The binder covered a patch of the molybdopterin synthase catalytic subunit from Pseudomonadota where helices met strands and loops, mixing exposed aromatic side chains with charged ones.

Target sequence: MLTRIEVQEEDFSVAKEYELLSANSDSGAVVTFSGLVRNTPDGQLKGLELEHYPGMTEKALNAIVKEASQRWPLQGVTVIHRVGYLPVNEQIVFVGVASGHRQQAFDAASFIMDYLKTQAPFWKKEYTQSGEQWVEAKTSDQQAADQWRNSDTSSQE

Starting antibody Fv: VH: QVQLQESGPGLVKPSETLSLTCTVSGGSISDHWRTWIRQPPGKGLEWIGYIFLFGYSDYNPSLKSRVTISVDTSKSQFSLKLSSVTAADTAVYYCATSKLLDSGPGIHMDVWGHGTTVTVSS VL: DIQMTQSPSSVSASVGDRVTITCRASQGINRALAWYQQKPGKAPKLLIYAASNLQSGVPSRFSGSGSGTDFTLTISSLQPEDFATYYCQQAGKLPFTFGQGTKVEIK

All structures were modelled, so every effect on binding is a prediction rather than a measurement. H: and L: mark the antibody's heavy and light chains, each numbered sequentially; unprefixed residues belong to the target. Each variant was compared with the reference, the best design up to that point.

What H:p.Tyr50Gly/H:p.Phe54Tyr/H:p.Ile107Met/L:p.Arg31Tyr did to predicted binding was weaken it. Glycine gave up the H:Tyr50 contact with Met56. In CDR-H2, H:Tyr54 hydrogen-bonded to Tyr115 but lost Ile64 and Phe111. Nonpolar packing may have mattered more than the new bond or the contact L:Tyr31 made with Trp134. The starting design remained the reference.

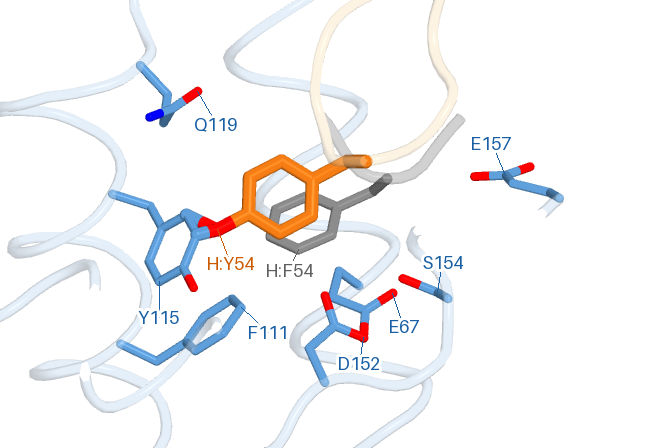
H:p.Phe54Tyr near Glu67, Phe111 and Tyr115, with the old side chain gray, the new one orange and target residues blue. Each close-up shows one of several predicted models, with close polar atoms joined by dashes; some don't hold up in repeat predictions, and the text doesn't count them.

Predicted binding after L:p.Ala91Ser was stronger, and this became the reference. The CDR-L3 residue kept its backbone hydrogen bond to Tyr53. Elsewhere, H:Phe54 reached Ala63 and the H:Ser57 backbone bonded to Lys59, suggesting an indirect benefit from subtle reseating.

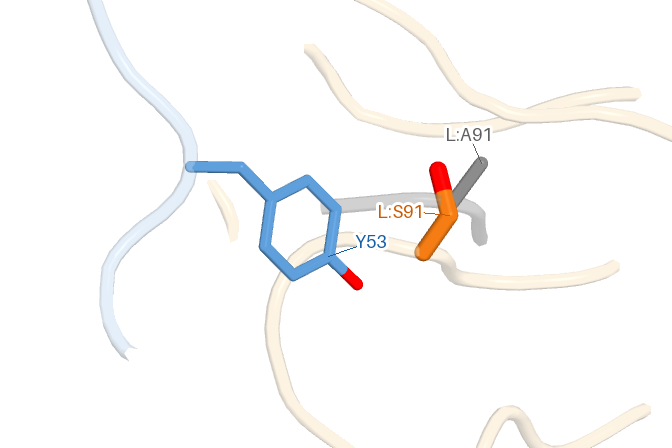
L:p.Ala91Ser beside Tyr53.

Under H:p.Phe52Thr/H:p.Leu100Asn/H:p.Asp102Leu/H:p.Gly106Pro, the modelled interaction was disfavoured. The antibody shifted on the target. H:Leu102 settled against Leu116 and Lys117, and H:Pro106 against Trp123 and Trp134, but H:52 lost Gln119, H:100 lost Pro121 and Trp123, and H:Phe54 left Phe111. The new CDR-H3 contacts apparently did not compensate, and the changes were dropped.

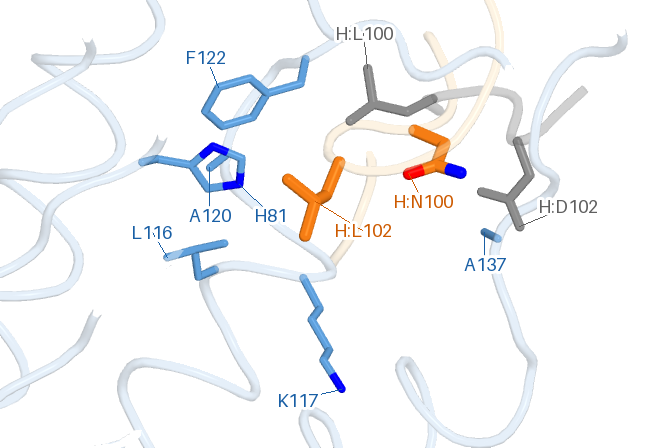
H:p.Asp102Leu/H:p.Leu100Asn near Leu116, Lys117 and Ala137, with the old binder laid onto the new pose.

What H:p.Leu101Arg/H:p.Asp102Gly/H:p.Ser103Gly/L:p.Ala32Arg did to computed binding was strengthen it, and all were carried forward. Both CDR-H3 glycines made backbone hydrogen bonds to Glu136, where their predecessors had only grazed the target. Removing an aspartate near that glutamate may also have helped. H:Arg101 kept the backbone bond to Trp123. In CDR-L1, L:Arg32 reached where alanine had not, pairing with Glu51 and bonding to the His52 backbone.

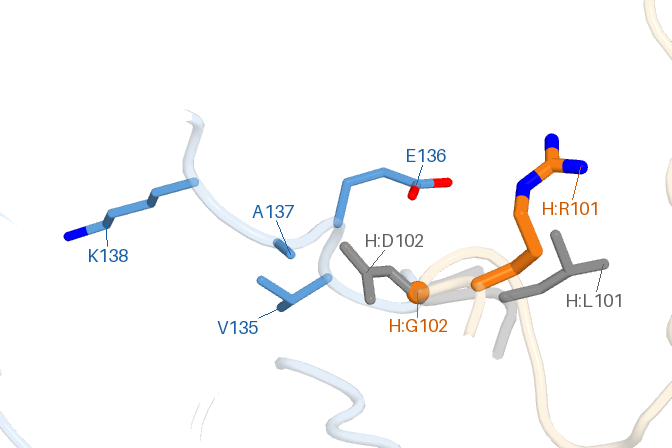
H:p.Asp102Gly/H:p.Leu101Arg beside Val135, Glu136 and Ala137.

Binding after H:p.Phe52Leu/H:p.Tyr56Ala/H:p.Ser57Thr was predicted to be stronger, making this the reference. H:52 moved from Gln119 to Ala60, while H:56 gave up Ala60 and Ala63 but kept Lys59, to which the H:Thr57 backbone bonded. In CDR-H1, H:Ser30 exchanged Arg149 for Gln119 and Asp146, and H:Asp31 gained Thr118. Trimming two aromatic rings may have let both loops sit better.

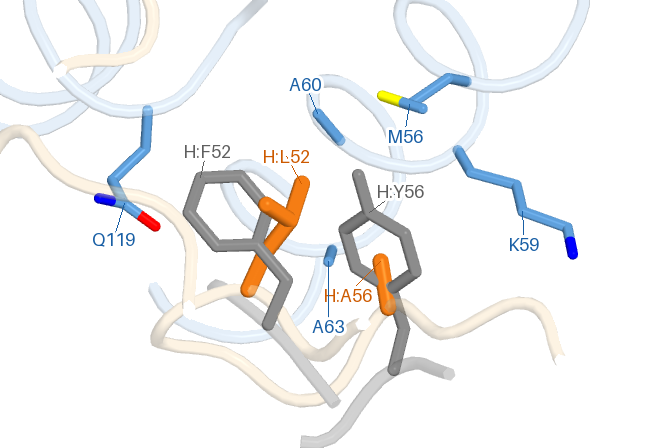
H:p.Tyr56Ala/H:p.Phe52Leu near Lys59, Ala60, Ala63 and Gln119.

Under H:p.Ser28Asn/H:p.Ser30Arg/H:p.Asp58Ser/H:p.Leu100Phe, the predicted interaction was disfavoured. Both serines' hydrogen bonds to Asp146 disappeared, H:Arg30 brought positive charge close to Arg149, and H:Ser58 could not replace the salt bridge to Lys59. H:Phe100 reached Met56 but lost the backbone bond to Trp123. The polar losses offered a plausible explanation, and the reference stood.

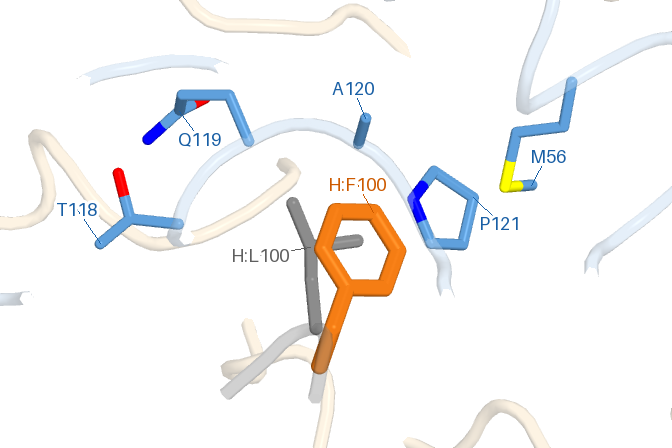
H:p.Leu100Phe near Met56, Gln119 and Pro121.

L:p.Asn30Arg left predicted binding about as it was and was not adopted. The asparagine had made no steady contact, whereas the arginine formed a salt bridge with Glu51. That glutamate already had L:Arg32 as a partner, so a second one perhaps added little.

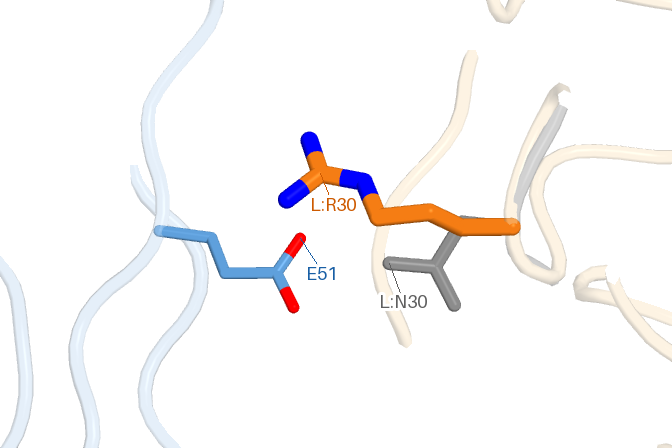
L:p.Asn30Arg beside Glu51.

Modelled binding after H:p.Arg34Ser/H:p.Leu52Phe/H:p.Asp58Lys was far weaker, and the variant was discarded. The charge reversal at H:58 turned a salt bridge with Lys59 into a likely repulsion. H:Phe52 lay against Lys59 and Ala60, displacing or replacing the H:Ala56 contact with that lysine. H:Ser34 removed only a glancing contact, but H:Ser30 lost Asp146, and H:Asp31 drew close to that like charge.

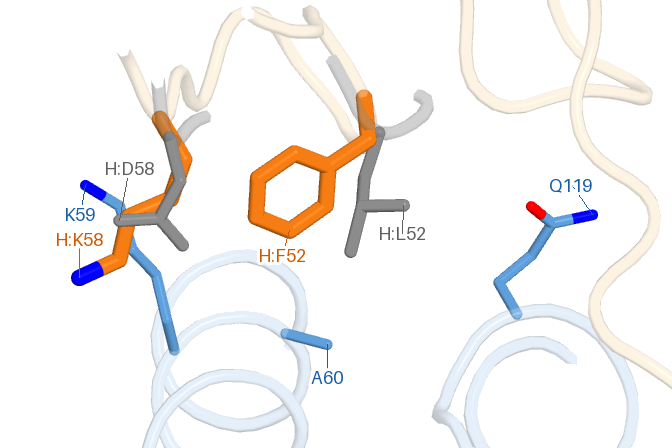
H:p.Leu52Phe/H:p.Asp58Lys near Lys59, Ala60 and Gln119.

Under H:p.Ala56Tyr/H:p.Arg101Leu/H:p.Gly103Ser/H:p.Pro105Ala, the computed interaction was strongly disfavoured. In the reference, H:Arg101 hydrogen-bonded to the backbone of Leu116, Lys117 and Ala120, which a leucine side chain could not do. H:103 lost its bonds to Val135 and Glu136, and H:105 its packing on Glu51, Trp123 and Trp134. H:Tyr56 regained Ala63, probably a small return for so much lost CDR-H3 contact. Nothing was kept.

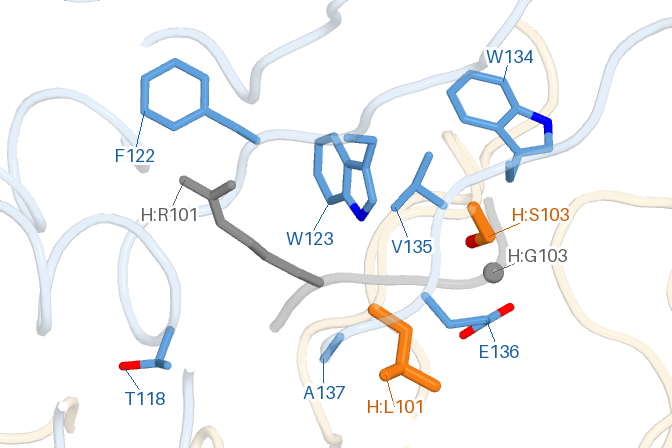
H:p.Arg101Leu/H:p.Gly103Ser near Phe122, Trp123, Val135 and Glu136.

What H:p.Ala56Phe/H:p.Leu100Phe/H:p.Arg101Phe/L:p.Ser91Leu did to predicted binding was weaken it greatly, so the reference stayed. H:Phe101 brushed many residues but replaced none of the arginine's hydrogen bonds, suggesting that bulk was no substitute for polarity here. H:Phe100 lost Gln119, L:Leu91 lost the backbone bond to Tyr53, and H:Phe56 reached only Lys59, as alanine had.

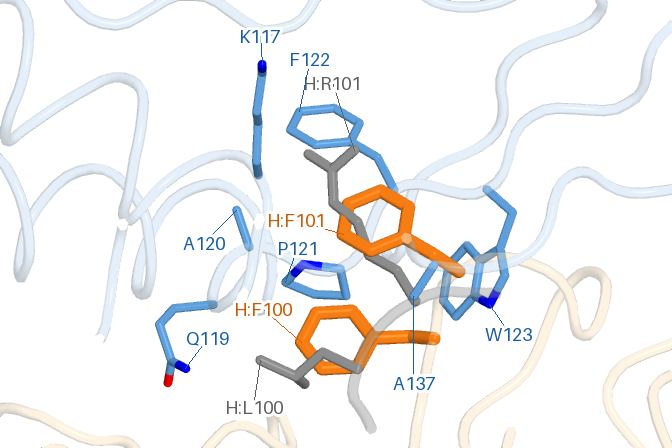
H:p.Arg101Phe/H:p.Leu100Phe near Lys117, Pro121, Phe122 and Trp123.

Binding after H:p.Ser30Gly/H:p.Leu52Val/H:p.Thr57Asp/H:p.Gly106Ile was predicted to be weaker, and these changes were set aside. H:Gly30 kept the backbone bond to Gln119 but had no hydroxyl for Asp146, and the shorter H:Val52 no longer reached Ala60. These losses seemed the likelier causes, since contacts at H:57 and H:106 were unchanged.

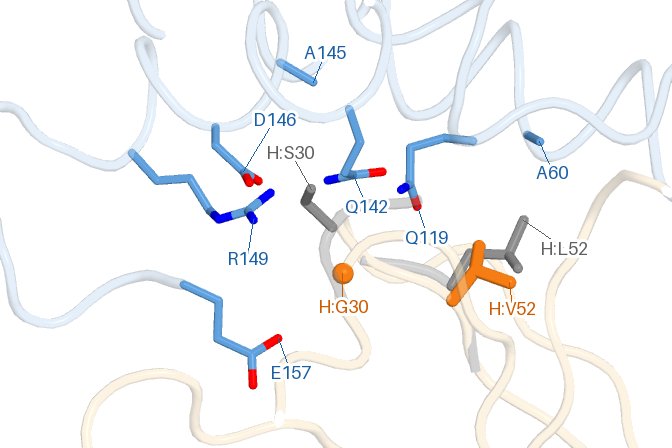
H:p.Ser30Gly/H:p.Leu52Val near Ala60, Gln119 and Asp146.

Under H:p.Ser28Thr/H:p.Leu100Gln/H:p.Gly103Gln/H:p.Pro105Arg, the modelled interaction was disfavoured, and the reference held. H:Gln100 bonded to the Phe122 backbone, and H:Arg105 paired with Glu51 but left Trp123. H:Thr28 and H:Gln103 traded hydrogen bonds for packing, while H:Arg101 lost Leu116 and Lys117. The new polar contacts apparently did not repay the rearrangement of CDR-H3.

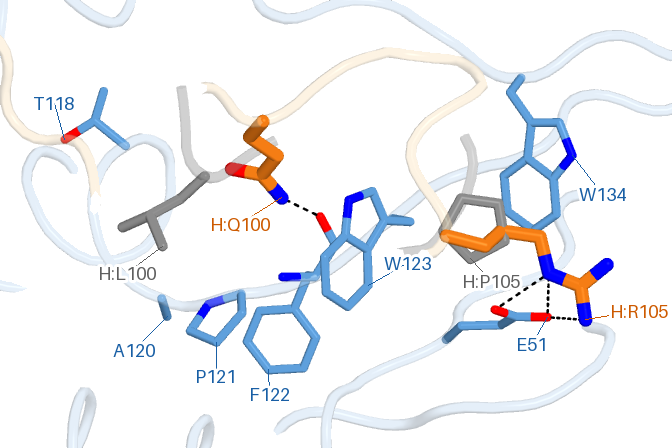
H:p.Leu100Gln/H:p.Pro105Arg near Glu51, Phe122, Trp123 and Trp134.

What H:p.Asp31Asn did to computed binding was leave it essentially as it was. The similarly shaped asparagine still rested on Thr118 and Gln142 but lost the hydrogen bond to Gln142, so neither that bond nor the charge appeared essential. The aspartate was retained.

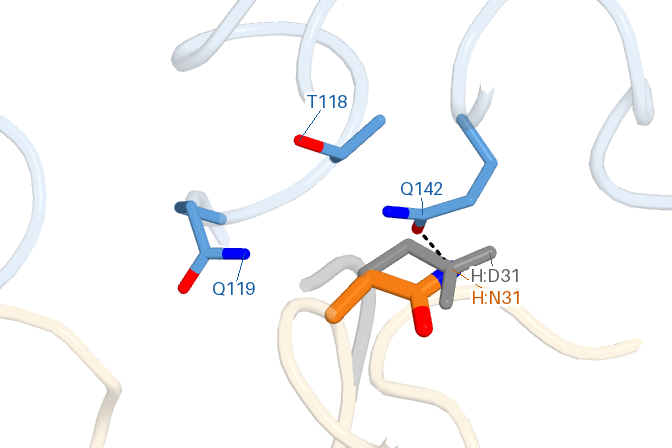
H:p.Asp31Asn near Thr118, Gln119 and Gln142.

Predicted binding after H:p.Asp31Gln/H:p.Leu100Lys/H:p.Gly106Ala/L:p.Arg32Leu was about the same, leaving the reference in place. H:Gln31 lost Thr118 and Gln142, and L:Leu32 lost Glu51 and His52. H:Arg101 released Leu116 and Lys117, but H:Lys100 bonded to the backbone of Lys117 and Phe122. One basic side chain may have covered for its neighbour, and the Glu51 bridge seemed dispensable in this setting.

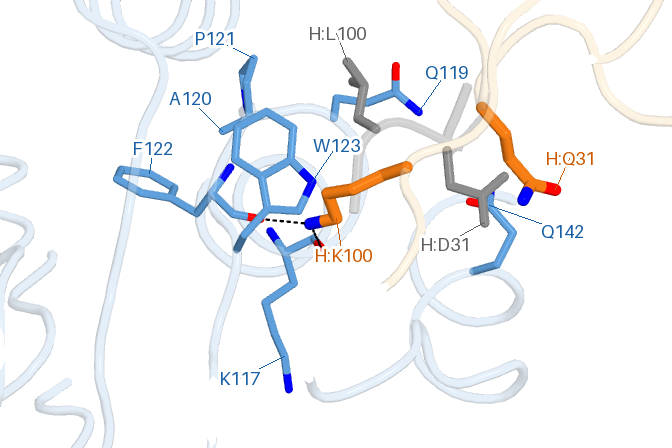
H:p.Leu100Lys/H:p.Asp31Gln near Lys117, Phe122, Trp123 and Gln142.

Under H:p.Gly104Leu, the predicted interaction was practically unaffected, and the glycine stayed. Leucine preserved the backbone bond to Trp123 and added packing on Trp134. H:Leu100 lost its own bond to Trp123 and L:Arg32 its bond to His52, which may have offset the gain.

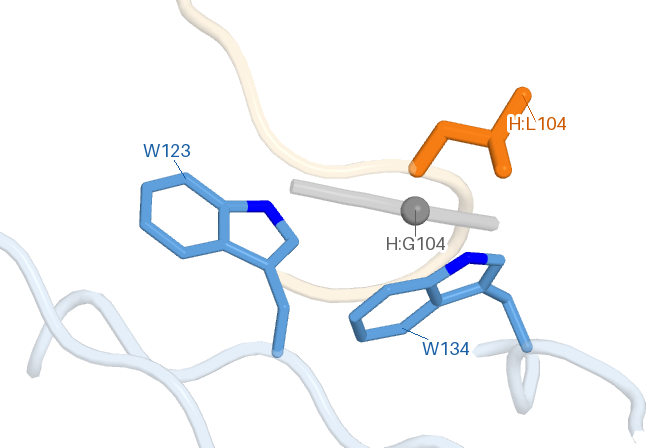
H:p.Gly104Leu beside Trp123 and Trp134.

H:p.Ser28Gly/H:p.Leu52Ile/H:p.Phe54Met/H:p.Leu100Gly left modelled binding much the same and was not taken up. H:Met54 reproduced the phenylalanine's packing and added a backbone bond to Gln119, suggesting that this site did not require a ring. H:Ile52 kept Ala60 and reached Gln119. The glycines gave up the hydrogen bonds of H:Ser28 and the packing of H:Leu100, at no clear net cost.

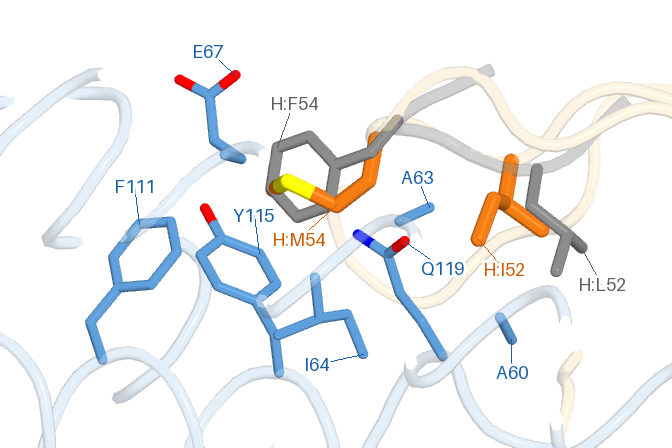
H:p.Phe54Met/H:p.Leu52Ile near Ala60, Ile64, Phe111 and Tyr115.

Binding after H:p.Ser28Glu/H:p.Ile29Lys/H:p.Leu100Thr/H:p.Arg101Asn was predicted to be about the same, so the reference was unchanged. H:Glu28 lost the serine's bonds and H:Lys29 stayed peripheral, while the H:Ser30 backbone gained a bond to Asp146. H:Asn101 still bonded to the Lys117 backbone, and H:Thr100 to that of Thr118. Hydrogen bonding to this segment may therefore have mattered more than positive charge.

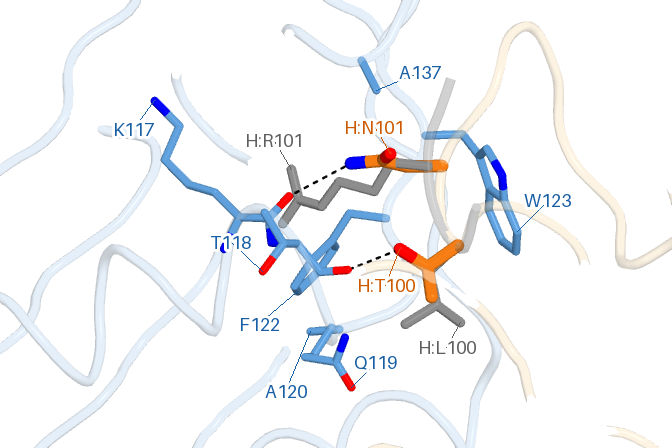
H:p.Arg101Asn/H:p.Leu100Thr near Lys117, Thr118 and Gln119.

The best design overall carried H:p.Phe52Leu/H:p.Tyr56Ala/H:p.Ser57Thr/H:p.Leu101Arg/H:p.Asp102Gly/H:p.Ser103Gly/L:p.Ala32Arg/L:p.Ala91Ser. Its interface was modelled with confidence, and its predicted binding was far better than the starting design's.

Final sequence: VH: QVQLQESGPGLVKPSETLSLTCTVSGGSISDHWRTWIRQPPGKGLEWIGYILLFGATDYNPSLKSRVTISVDTSKSQFSLKLSSVTAADTAVYYCATSKLRGGGPGIHMDVWGHGTTVTVSS VL: DIQMTQSPSSVSASVGDRVTITCRASQGINRRLAWYQQKPGKAPKLLIYAASNLQSGVPSRFSGSGSGTDFTLTISSLQPEDFATYYCQQSGKLPFTFGQGTKVEIK

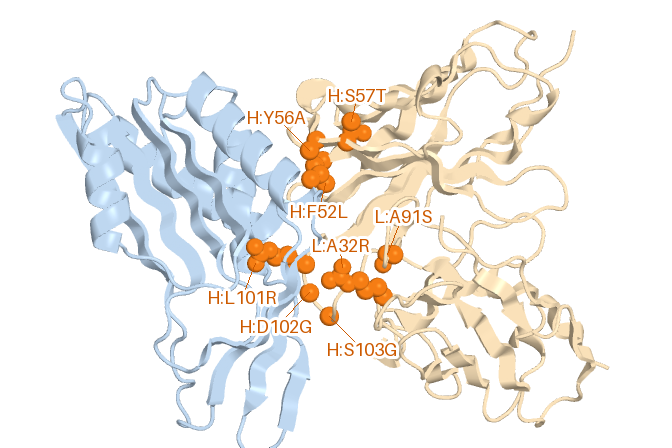
The whole final complex, with the target pale blue, the binder pale orange and side chains that differ from the start as orange spheres.

Most changes came in groups, so the preferences at individual positions remained inferences. On the helical face, the predictions favoured phenylalanine or methionine at H:54 against Ile64, Phe111 and Tyr115, leucine or isoleucine at H:52 over Ala60, a small residue at H:56, and aspartate at H:58 opposite Lys59. H:Ser30 suited Asp146, while H:Tyr50 covered Met56 and the CDR-L3 backbone, with serine at L:91, held Tyr53.

In CDR-H3, they favoured a hydrogen-bond donor at H:101 for the backbone around Lys117, glycines at H:102 and H:103 beside Glu136, and proline at H:105 against Trp123 and Trp134. H:28, H:31, H:100 and H:104 tolerated some substitutions, and extra positive charge near Glu51 brought no predicted gain. The models argued against like charges facing Lys59 or Arg149, aromatic bulk at H:52 or H:56, and a purely hydrophobic side chain at H:101.